What a Nanobody Needs on the Helix and Strand Face of YgiN

A glutamate on one of the target's helices is the landmark of this site: a negative charge beside a largely greasy surface, met by three binder residues at once. The target is quinol monooxygenase YgiN, a bacterial enzyme, and the binder is a nanobody.

Target, YgiN: MIKVIAKSFPKEGKVENILELSKELVKETLKENGCIKYEMYQDIKDPNVLIMIEEWETIEDLNSHMASEHFKRIVPKIGEYREKDSEISVCKKLI
Starting nanobody, the first template: QVQLQESGGGLVQPGGSLRLSCSASGSLDGLLSIGWYRQALGKQRELVANILFDGSIKYIDSVKGRFTISRDNAKNMVYLQMNSLKPEDTAVYFCNAFLLEKSRYGGLREYWGQGTQVTVSS

Modelled complex:
């Protein structure tokens, strides 16, 4: 099992634009084989910080996700609303 | 930027053996997996064998017991020893690396070699 924690930083005033695109991304991603969890959160203290929490059965499932039609269509559009690079951790479960 | 180059493909009779090599250049910082895929004529590319960041190894069922993947970190080399080859193993074999890099688009990057042909025919 692979855990992904992806912190993203919307441009000022663009959180809702990312949320709208993310609704379809989440819906399609949850249909993928090997997707265990795919959920978006907002930091309580800083509403301009969005966090995607993902769980995948295997690293190959995560790779297939990045090759999917919905990822290739939607994620570039989301990227246009980001101010800077996302901070991503790809984790193995230890406990 | 990572560059991958395969070698060791060729023509072999059924039951024969080949050893594929993949040379990796550039930084492998953030490596999540490195391994081998293959694509037979008219088919989609499929995983063959993969070495994960924790050293664990995965094979597809059709090659288990016949193929062995290994890595030499000092030389940045990945090998695929292919024994008891069958006509069904005929394909172009690709080295693949999956890395976490910084990017506005998620930071996950995939690198492929150019491929090396393996043909198993009498």
């Amino acid at each position: 099992m692979i855990k992904v924690i992806a912190k993203s930083f919307p441009k000022e005033g663009k959180v809702e634009n990312i949320l709208e695109l993310s609704k379809e991304l989440v819906k399609e991603t949850l249909k993928e084989n090997g997707c265990i969890k795919y959920e978006m959160y907002q930091d309580i203290k800083d509403p301009n910080v969005l966090i995607m929490i993902e769980e995948w059965e295997t690293i190959e499932d995560l790779n297939s996700h990045m090759a999917s039609e919905h990822f290739k269509r939607i994620v570039p559009k989301i990227g246009e609303y980001r101010e800077k690079d996302s901070e991503i951790s790809v984790c193995k479960k230890l406990i | 930027q990572v560059q991958l180059q395969e070698s060791g493909g060729g023509l072999v009779q059924p039951g024969g053996s080949l050893r594929l090599s993949c040379s990796a250049s550039g930084s492998l910082d953030g490596l999540l997996s490195i391994g081998w895929y293959r694509q037979a004529l008219g088919k989609q590319r499929e995983l063959v064998a993969n070495i994960l960041f924790d050293g664990s190894i995965k094979y597809i069922d059709s090659v288990k017991g016949r193929f062995t993947i290994s890595r030499d970190n000092a030389k940045n080399m990945v090998y695929l020893q292919m024994n008891s080859l069958k006509p069904e193993d005929t394909a172009v074999y690709f080295c693949n690396a999956f890395l976490l890099e910084k990017s506005r688009y998620g930071g996950l990057r995939e690198y492929w070699g150019q491929g090396t042909q393996v043909t198993v025919s009498s």

Structures and outcomes here are all computed, so read every binding effect as a model's prediction, not a laboratory result. Numbering simply runs along each chain as shown.

The landmark is the target's Glu60. In the starting model, the binder's Lys58 forms a salt bridge with it, Asn50 hydrogen-bonds to it, and Leu47 rests against it. Nearby, the binder's Leu32, Phe98 and Leu108 cover the target's Ile59, Leu62, Met66 and Val90. At the edges, Asp54 pairs with the target's Lys92, and Arg104 and Tyr105 reach the loop and helix around Arg82 and Gly79.

Each trial changes the template, meaning the best design so far. Try to answer each question before reading on.

1. Q: If it isn't too much trouble, could you say whether isoleucine in place of Leu32 is likely to hurt the interaction? Leu32, in CDR1, packs against the target's Ile59 and Val90.
A: No, the predicted interaction stays about the same, and the template is kept. Ile32 still covers Ile59 and Val90. Elsewhere, the binder's Tyr105 gains contact with the target's Glu80, while Phe53 loses Ile2 and Lys92. Leucine and isoleucine are similar in size and equally greasy, which probably explains the small effect.

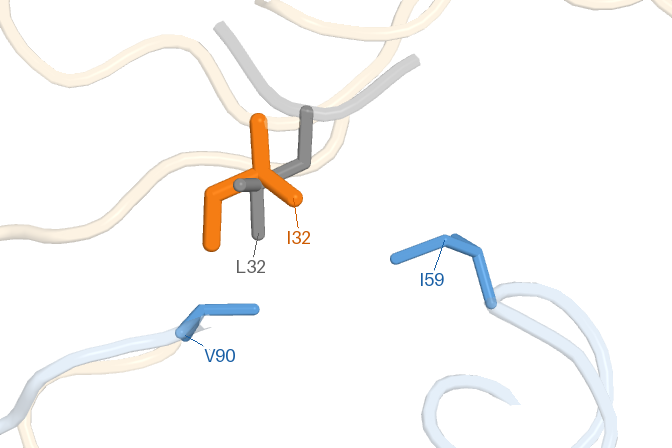
Close-up of isoleucine in place of Leu32 near the target's Ile59 and Val90, with the old side chain gray, the new one orange and the target's residues blue. Only one of the repeated predictions is pictured each time, with dashes for its possible hydrogen bonds; the description keeps to bonds found in a majority of the models.

2. Q: Verdict on lysine in place of Leu52 together with histidine in place of Ser103? Leu52, in CDR2, only brushes the target's Ile59 and Glu60; Ser103, in CDR3, sits lightly by Asp85 and Ser86.
A: Detrimental, by prediction; the template stays. Neither new side chain is placed reliably, so new contacts can't be read. A charged lysine beside greasy Ile59 may be a poor match, though the histidine could share the blame.

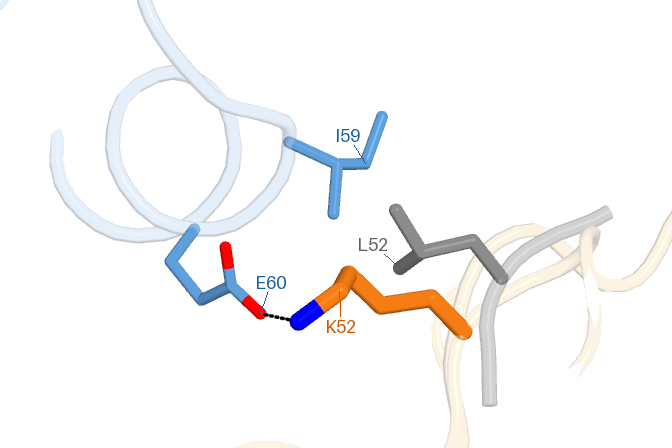
Close-up of lysine in place of Leu52, with the target's Ile59 and Glu60.

3. Q: Would the variant with aspartate in place of Leu100 and arginine in place of Tyr105 be preferred over the template? Both sit in CDR3: Leu100 packs on the target's Ile88, and Tyr105 on Pro76 and Gly79.
A: No, the template is predicted to bind far better and is retained. The model gives no dependable position for either replacement. The likely problem is that two charged groups replace side chains that were covering mostly nonpolar surface; the trial can't say which costs more.

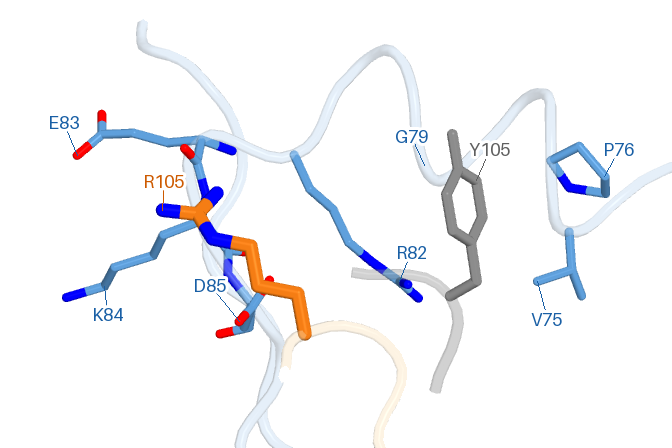
Close-up of arginine in place of Tyr105, laid onto the earlier design's pose, with target residues including Pro76, Gly79, Arg82 and Asp85.

4. Q: Could you let me know whether leucine in place of Phe98 plus phenylalanine in place of Leu108 is likely to hurt binding? Both are CDR3 positions. Phe98 packs on the target's Ile59, Leu62, Asn63 and Met66; Leu108 covers Leu62 and Met66.
A: No, the predicted change is negligible, so the template doesn't move. Leu98 loses Leu62 but keeps the other three contacts, while Phe108 keeps both of its own and adds Val90. One position gives up an aromatic ring and the other gains one, so the effects may offset each other.

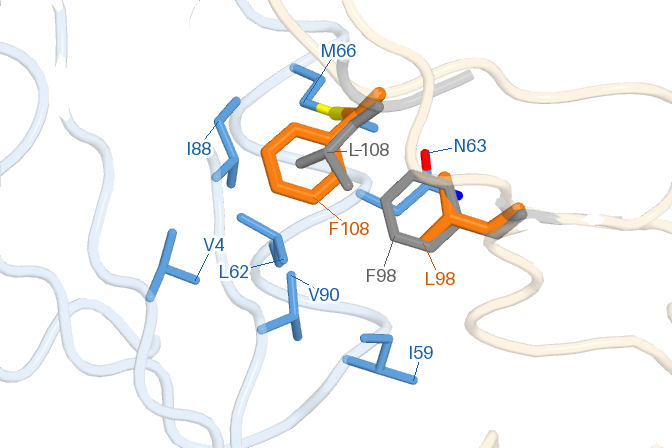
Close-up of leucine in place of Phe98 and phenylalanine in place of Leu108, with target residues including Ile59, Leu62, Met66 and Val90.

5. Q: Verdict on glycine in place of Asn96 with proline in place of Gly107? Both belong to CDR3 and have only slight contact, Asn96 with the target's Asn63 and Gly107 with Ile88.
A: Detrimental, as modelled, and the template stands. Neither new residue has a trustworthy placement. Since little direct contact was at stake, the loop itself may be what suffers: glycine loosens a backbone and proline stiffens it.

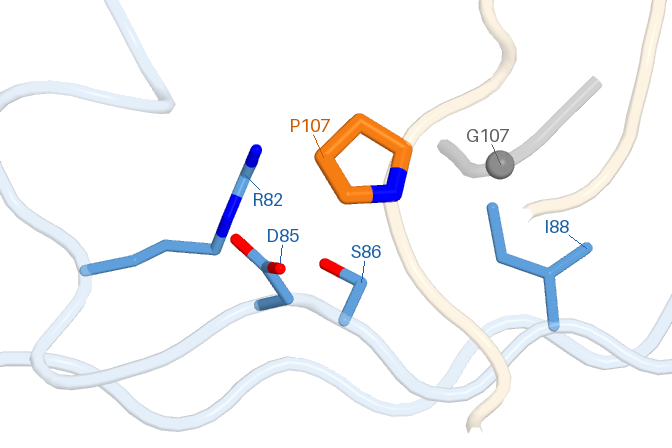
Close-up of proline in place of Gly107, with the target's Arg82, Asp85, Ser86 and Ile88.

6. Q: Would arginine in place of Lys58, joined by tyrosine in place of Ser103, be preferred over the template? Lys58, in CDR2, holds the salt bridge to the target's Glu60; Ser103 lies lightly against Asp85 and Ser86.
A: No, the template is expected to bind much better, and it remains. Both new side chains lack a settled position. Arginine keeps the positive charge, so charge alone doesn't account for the drop; the greater bulk of both replacements is one possible cause.

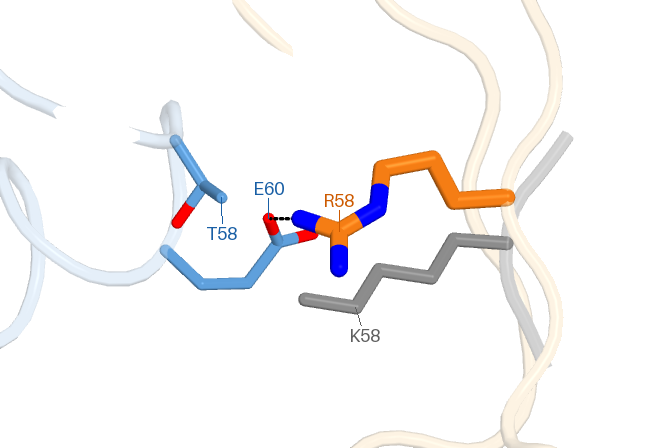
Close-up of arginine in place of Lys58, with the target's Thr58 and Glu60.

7. Q: Is valine in place of Leu52, alongside isoleucine in place of Ser103, likely to hurt the interaction? Leu52 grazes the target's Ile59 and Glu60, and Ser103 is near Asp85 and Ser86 without holding them firmly.
A: No, predicted binding is about level, and the template carries on. Val52 now packs on Ile59, while Ile103 finds no lasting partner on the target. A greasy side chain at 52 suits greasy Ile59, but that contact brings no overall gain here.

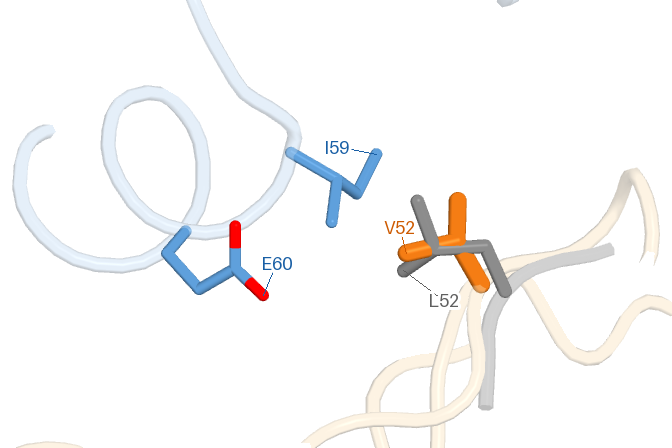
Close-up of valine in place of Leu52, with the target's Ile59 and Glu60.

8. Q: Verdict on isoleucine in place of Leu52 combined with tyrosine in place of Gly106? Leu52 has its light touch on the target's Ile59 and Glu60; Gly106, in CDR3, is just within reach of Arg82 and Ile88.
A: Beneficial, by prediction, and this pair becomes the new template. Ile52 packs on Ile59. Tyr106 hydrogen-bonds to the target's Glu54 and covers Glu54, Met66, Phe71 and Ile88, while the backbone of Tyr105 bonds to Arg82. A large aromatic side chain where there was none plausibly helps, but the two swaps can't be separated.

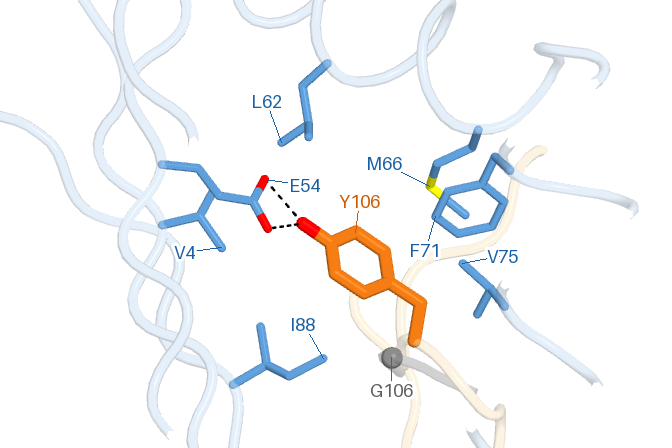
Close-up of tyrosine in place of Gly106, with target residues including Glu54, Met66, Phe71 and Ile88.

9. Q: Would histidine in place of Phe53 with proline in place of Leu108 be preferred over the template? Phe53, in CDR2, packs on the target's Ile2 and Lys92; Leu108 packs on Leu62 and Met66.
A: No, the template is predicted to be far stronger and is kept. Neither replacement can be placed with confidence. Histidine is more polar than phenylalanine and proline smaller than leucine, so greasy cover is probably lost, in shares this trial can't assign.

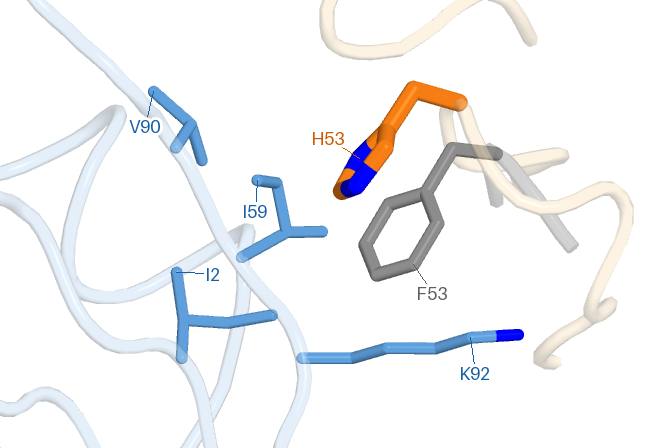
Close-up of histidine in place of Phe53, with the target's Ile2, Ile59, Val90 and Lys92.

10. Q: Could you say whether tyrosine in place of Lys58 and glycine in place of Tyr106 are likely to hurt the interaction? Lys58 is salt-bridged to the target's Glu60; Tyr106 bonds to Glu54 and packs on it, Met66, Phe71 and Ile88.
A: Yes, together they are predicted to weaken it, so the template stays put. Tyr58 makes no stable contact with the target, Gly106 has only a faint one with Arg82, and Tyr105 drops its backbone bond to Arg82. Losing the positive charge opposite Glu60 is a likely part of the cost, as is losing the aromatic ring at 106.

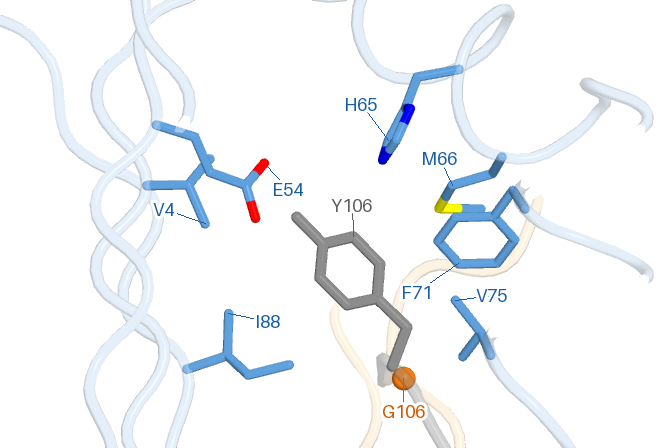
Close-up of glycine in place of Tyr106, with target residues including Glu54, Met66, Phe71 and Ile88.

11. Q: Verdict on proline in place of Lys102 with phenylalanine in place of Leu108? Lys102, in CDR3, has no stable partner on the target; Leu108 covers Leu62 and Met66.
A: Beneficial, as computed, and the template is updated with both swaps. Phe108 keeps Leu62 and Met66 and adds Val90, while Pro102 comes loosely near Asp85 and Ser86. The side chain of Arg104 now bonds to the backbone of Arg82, though Tyr106 lets go of Glu54. The wider greasy cover from Phe108 is a reasonable explanation, but proline's share is unknown.

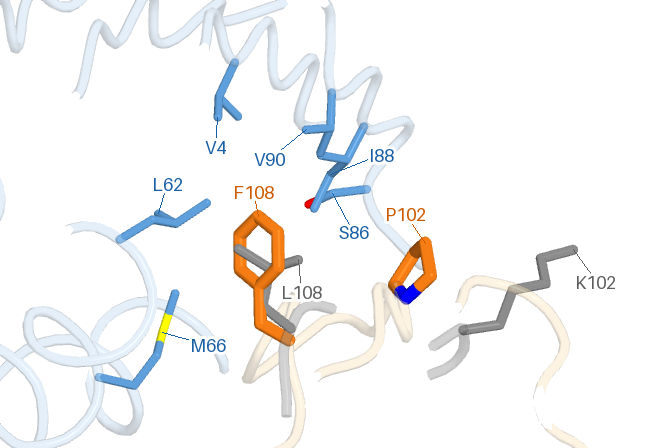
Close-up of phenylalanine in place of Leu108 and proline in place of Lys102, with target residues including Leu62, Met66, Ser86 and Val90.

12. Q: Would the variant with proline in place of Phe108 be preferred over the template? This is a single swap, and Phe108 packs on the target's Leu62, Met66 and Val90.
A: No, the template is predicted to bind far better, so it holds. Pro108 touches Met66 and Phe71 but loses Leu62 and Val90. The disturbance spreads: the binder's Phe98 lets go of Ile59 and Leu62, and Leu100 of Val90. Proline is smaller and has no aromatic ring, so it probably can't fill the same greasy space.

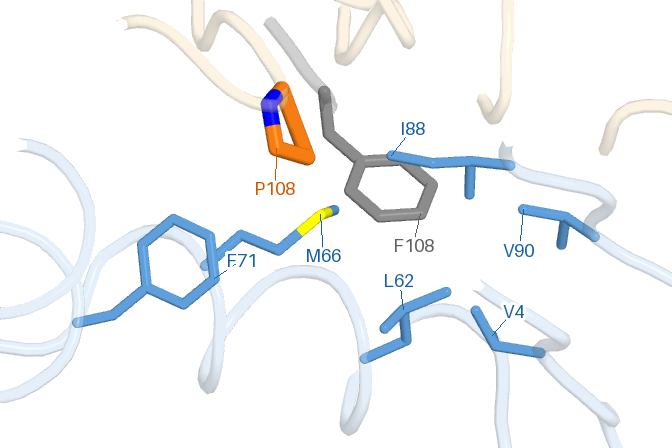
Close-up of proline in place of Phe108, with target residues including Leu62, Met66, Phe71 and Val90.

13. Q: Is asparagine in place of Leu32, paired with tyrosine in place of Phe98, likely to hurt binding? Leu32 packs on the target's Ile59 and Val90; Phe98 packs on Ile59, Leu62 and Asn63.
A: Yes, severely, according to the prediction, and the template is unchanged. The model is unsure where either new side chain goes. Both swaps add polarity to a mainly greasy patch, which is the likeliest objection, but the two effects are entangled.

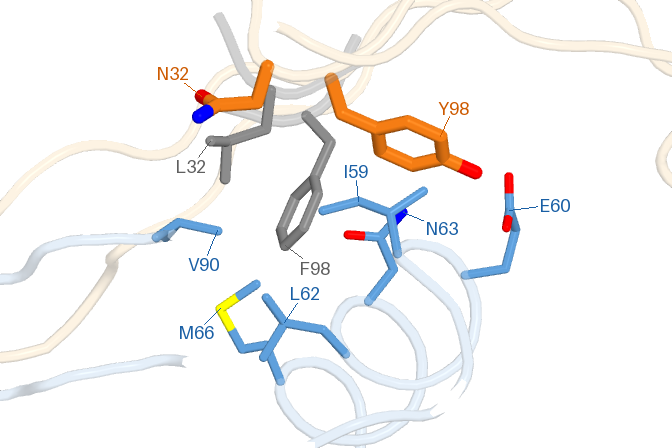
Close-up of tyrosine in place of Phe98 and asparagine in place of Leu32, with target residues including Ile59, Leu62, Asn63 and Val90.

14. Q: Verdict on serine in place of Glu110? It is the only swap, at the end of CDR3, where Glu110 hydrogen-bonds to the target's Asn63.
A: Strongly beneficial, by prediction, and the serine joins the template. Ser110 still bonds to Asn63. The binder's Asn96 now bonds to Asn63 too, and Phe108 adds contact with Val4. Serine is small and uncharged, so it may keep the useful bond without the cost of crowding a negative charge into the interface.

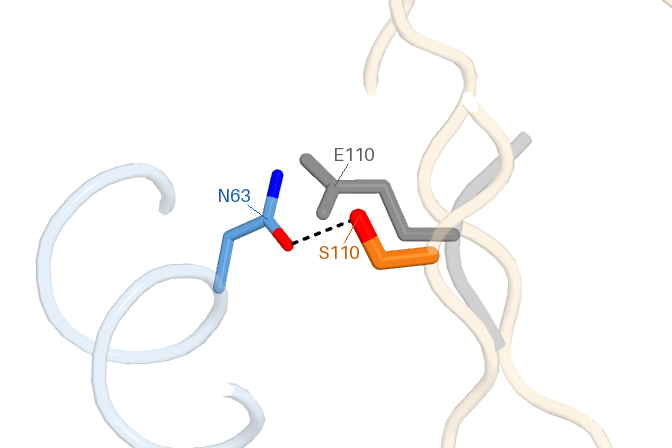
Close-up of serine in place of Glu110, with the target's Asn63.

15. Q: Would glutamate in place of Pro102 with glycine in place of Tyr106 be preferred over the template? Pro102 lies loosely by the target's Asp85, Ser86 and Ile88; Tyr106 now packs on Phe71, Val75 and Pro76.
A: No; neither is predicted to bind better, and the template is retained. Glu102 packs on Ser86, Glu87 and Ile88, and its side chain bonds to the backbone of Ile88. Gly106 keeps only traces of contact with Val75 and Arg82. The new contacts at 102 may be making up for those lost at 106.

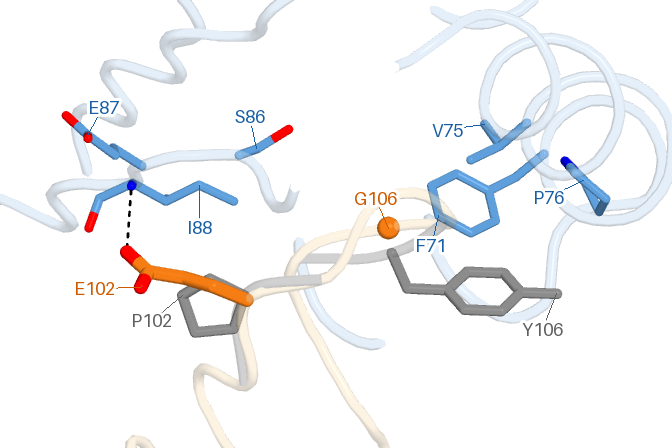
Close-up of glutamate in place of Pro102 and glycine in place of Tyr106, with target residues including Phe71, Pro76, Ser86 and Ile88.

16. Q: Is tyrosine in place of Phe98, with asparagine in place of Ser103, likely to hurt the interaction? Phe98 packs on the target's Ile59, Leu62, Asn63 and Met66; Ser103 shares a backbone-to-backbone hydrogen bond with Ser86.
A: Yes, the predicted loss is large, and the template remains. Yet the contacts look intact: Tyr98 touches the same four residues and adds a bond to the backbone of Leu62, and Asn103 keeps its backbone bond. The contacts don't explain the result; the cost of burying a polar hydroxyl is one possibility.

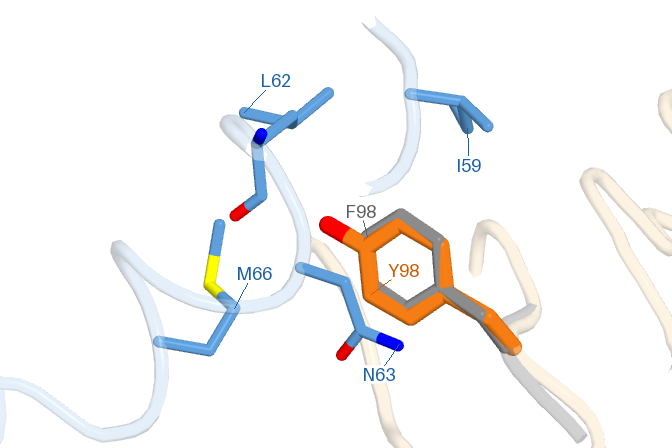
Close-up of tyrosine in place of Phe98, with the target's Ile59, Leu62, Asn63 and Met66.

17. Q: Verdict on leucine in place of Phe98 plus threonine in place of Ser103? The old residues make the same contacts as in the previous trial.
A: Detrimental, as modelled, so the template is not replaced. Leu98 gives up Leu62, while Thr103 keeps the backbone bond to Ser86. Arg104 and Tyr105 gain hydrogen bonds, to the backbone of Gly79 and to Arg82, without rescuing the design. Leucine's smaller, non-aromatic side chain probably fills the patch less well.

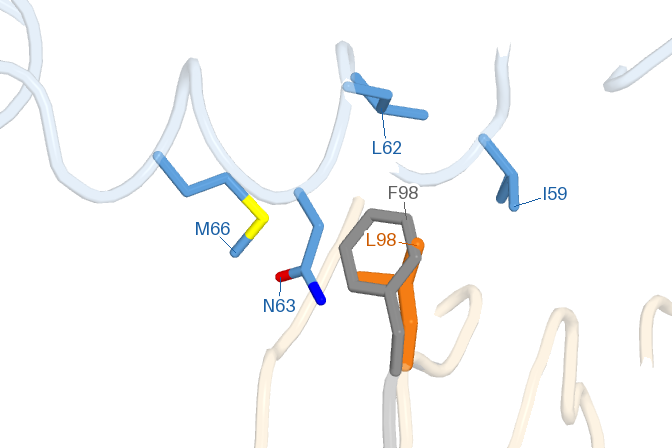
Close-up of leucine in place of Phe98, with the target's Ile59, Leu62, Asn63 and Met66.

18. Q: Would leucine in place of both Ile52 and Phe98 be preferred over the template? Ile52 packs on the target's Ile59; Phe98 covers Ile59, Leu62, Asn63 and Met66.
A: No, the template is expected to bind better and stays. Leu52 slips back to a light touch on Ile59 and Glu60, and Leu98 again loses Leu62. The binder's Phe53 also loses Ile2. Reduced greasy contact at both positions is the likely reason, with the shares unresolved.

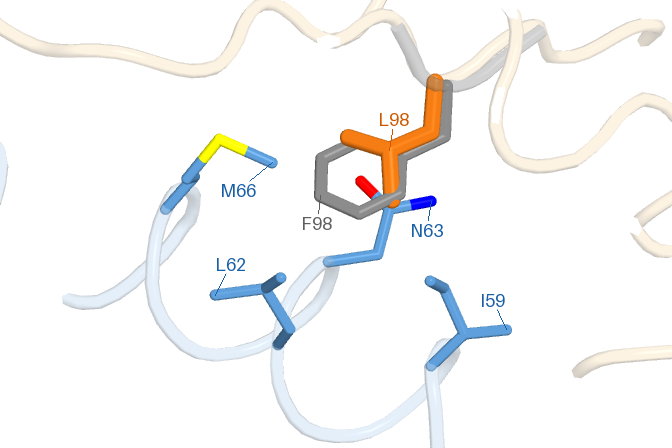
Close-up of leucine in place of Phe98, with the target's Ile59, Leu62, Asn63 and Met66.

The best design overall is the template set in trial 14. It carries Ile52, Pro102, Tyr106, Phe108 and Ser110, and is predicted to bind far better than the starting nanobody.

Final nanobody: QVQLQESGGGLVQPGGSLRLSCSASGSLDGLLSIGWYRQALGKQRELVANIIFDGSIKYIDSVKGRFTISRDNAKNMVYLQMNSLKPEDTAVYFCNAFLLEPSRYYGFRSYWGQGTQVTVSS

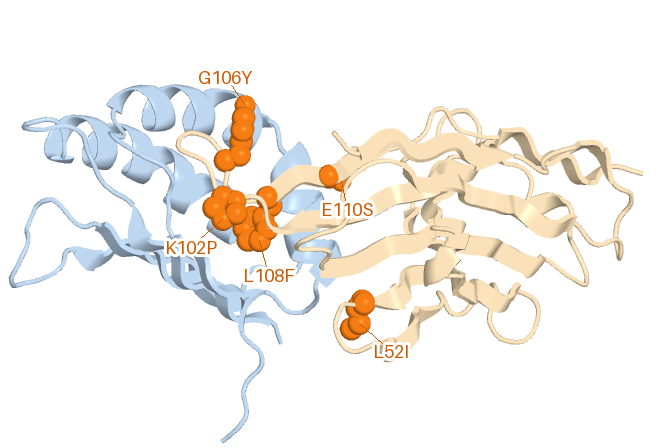
The whole final complex, with the target pale blue, the binder pale orange and the side chains that differ from the start shown as orange spheres.

What does this target want from a binder? The predictions favor a greasy, well-filled center. Phenylalanine at 108 is the best-supported choice there: proline in its place, tested alone, is a large loss. Phenylalanine also looks best at 98. Tyrosine comes with large losses there, and leucine with results from level to worse, though always beside another swap. Position 32 accepts leucine or isoleucine, and position 52 seems to suit a branched greasy side chain such as isoleucine.

Around the center, charge and size need care. Keep Lys58 facing the target's Glu60, since the variants with arginine or tyrosine there both fare worse. Use a small, uncharged partner for the target's Asn63: serine at 110, tested alone, gives a large predicted gain over glutamate. Keep Leu100 and Tyr105 over their mostly nonpolar neighbors, since charged replacements made together do great harm.

Some positions stay open. Tyr106 arrives with a gain, yet glycine there costs nothing visible when glutamate fills 102. Proline at 102 is likewise never tested alone. None of the five replacements for Ser103 appears in a better design, but each came with a partner.

So the predictions favor avoiding proline at 108, polar groups in the greasy center, and a negative charge at 110.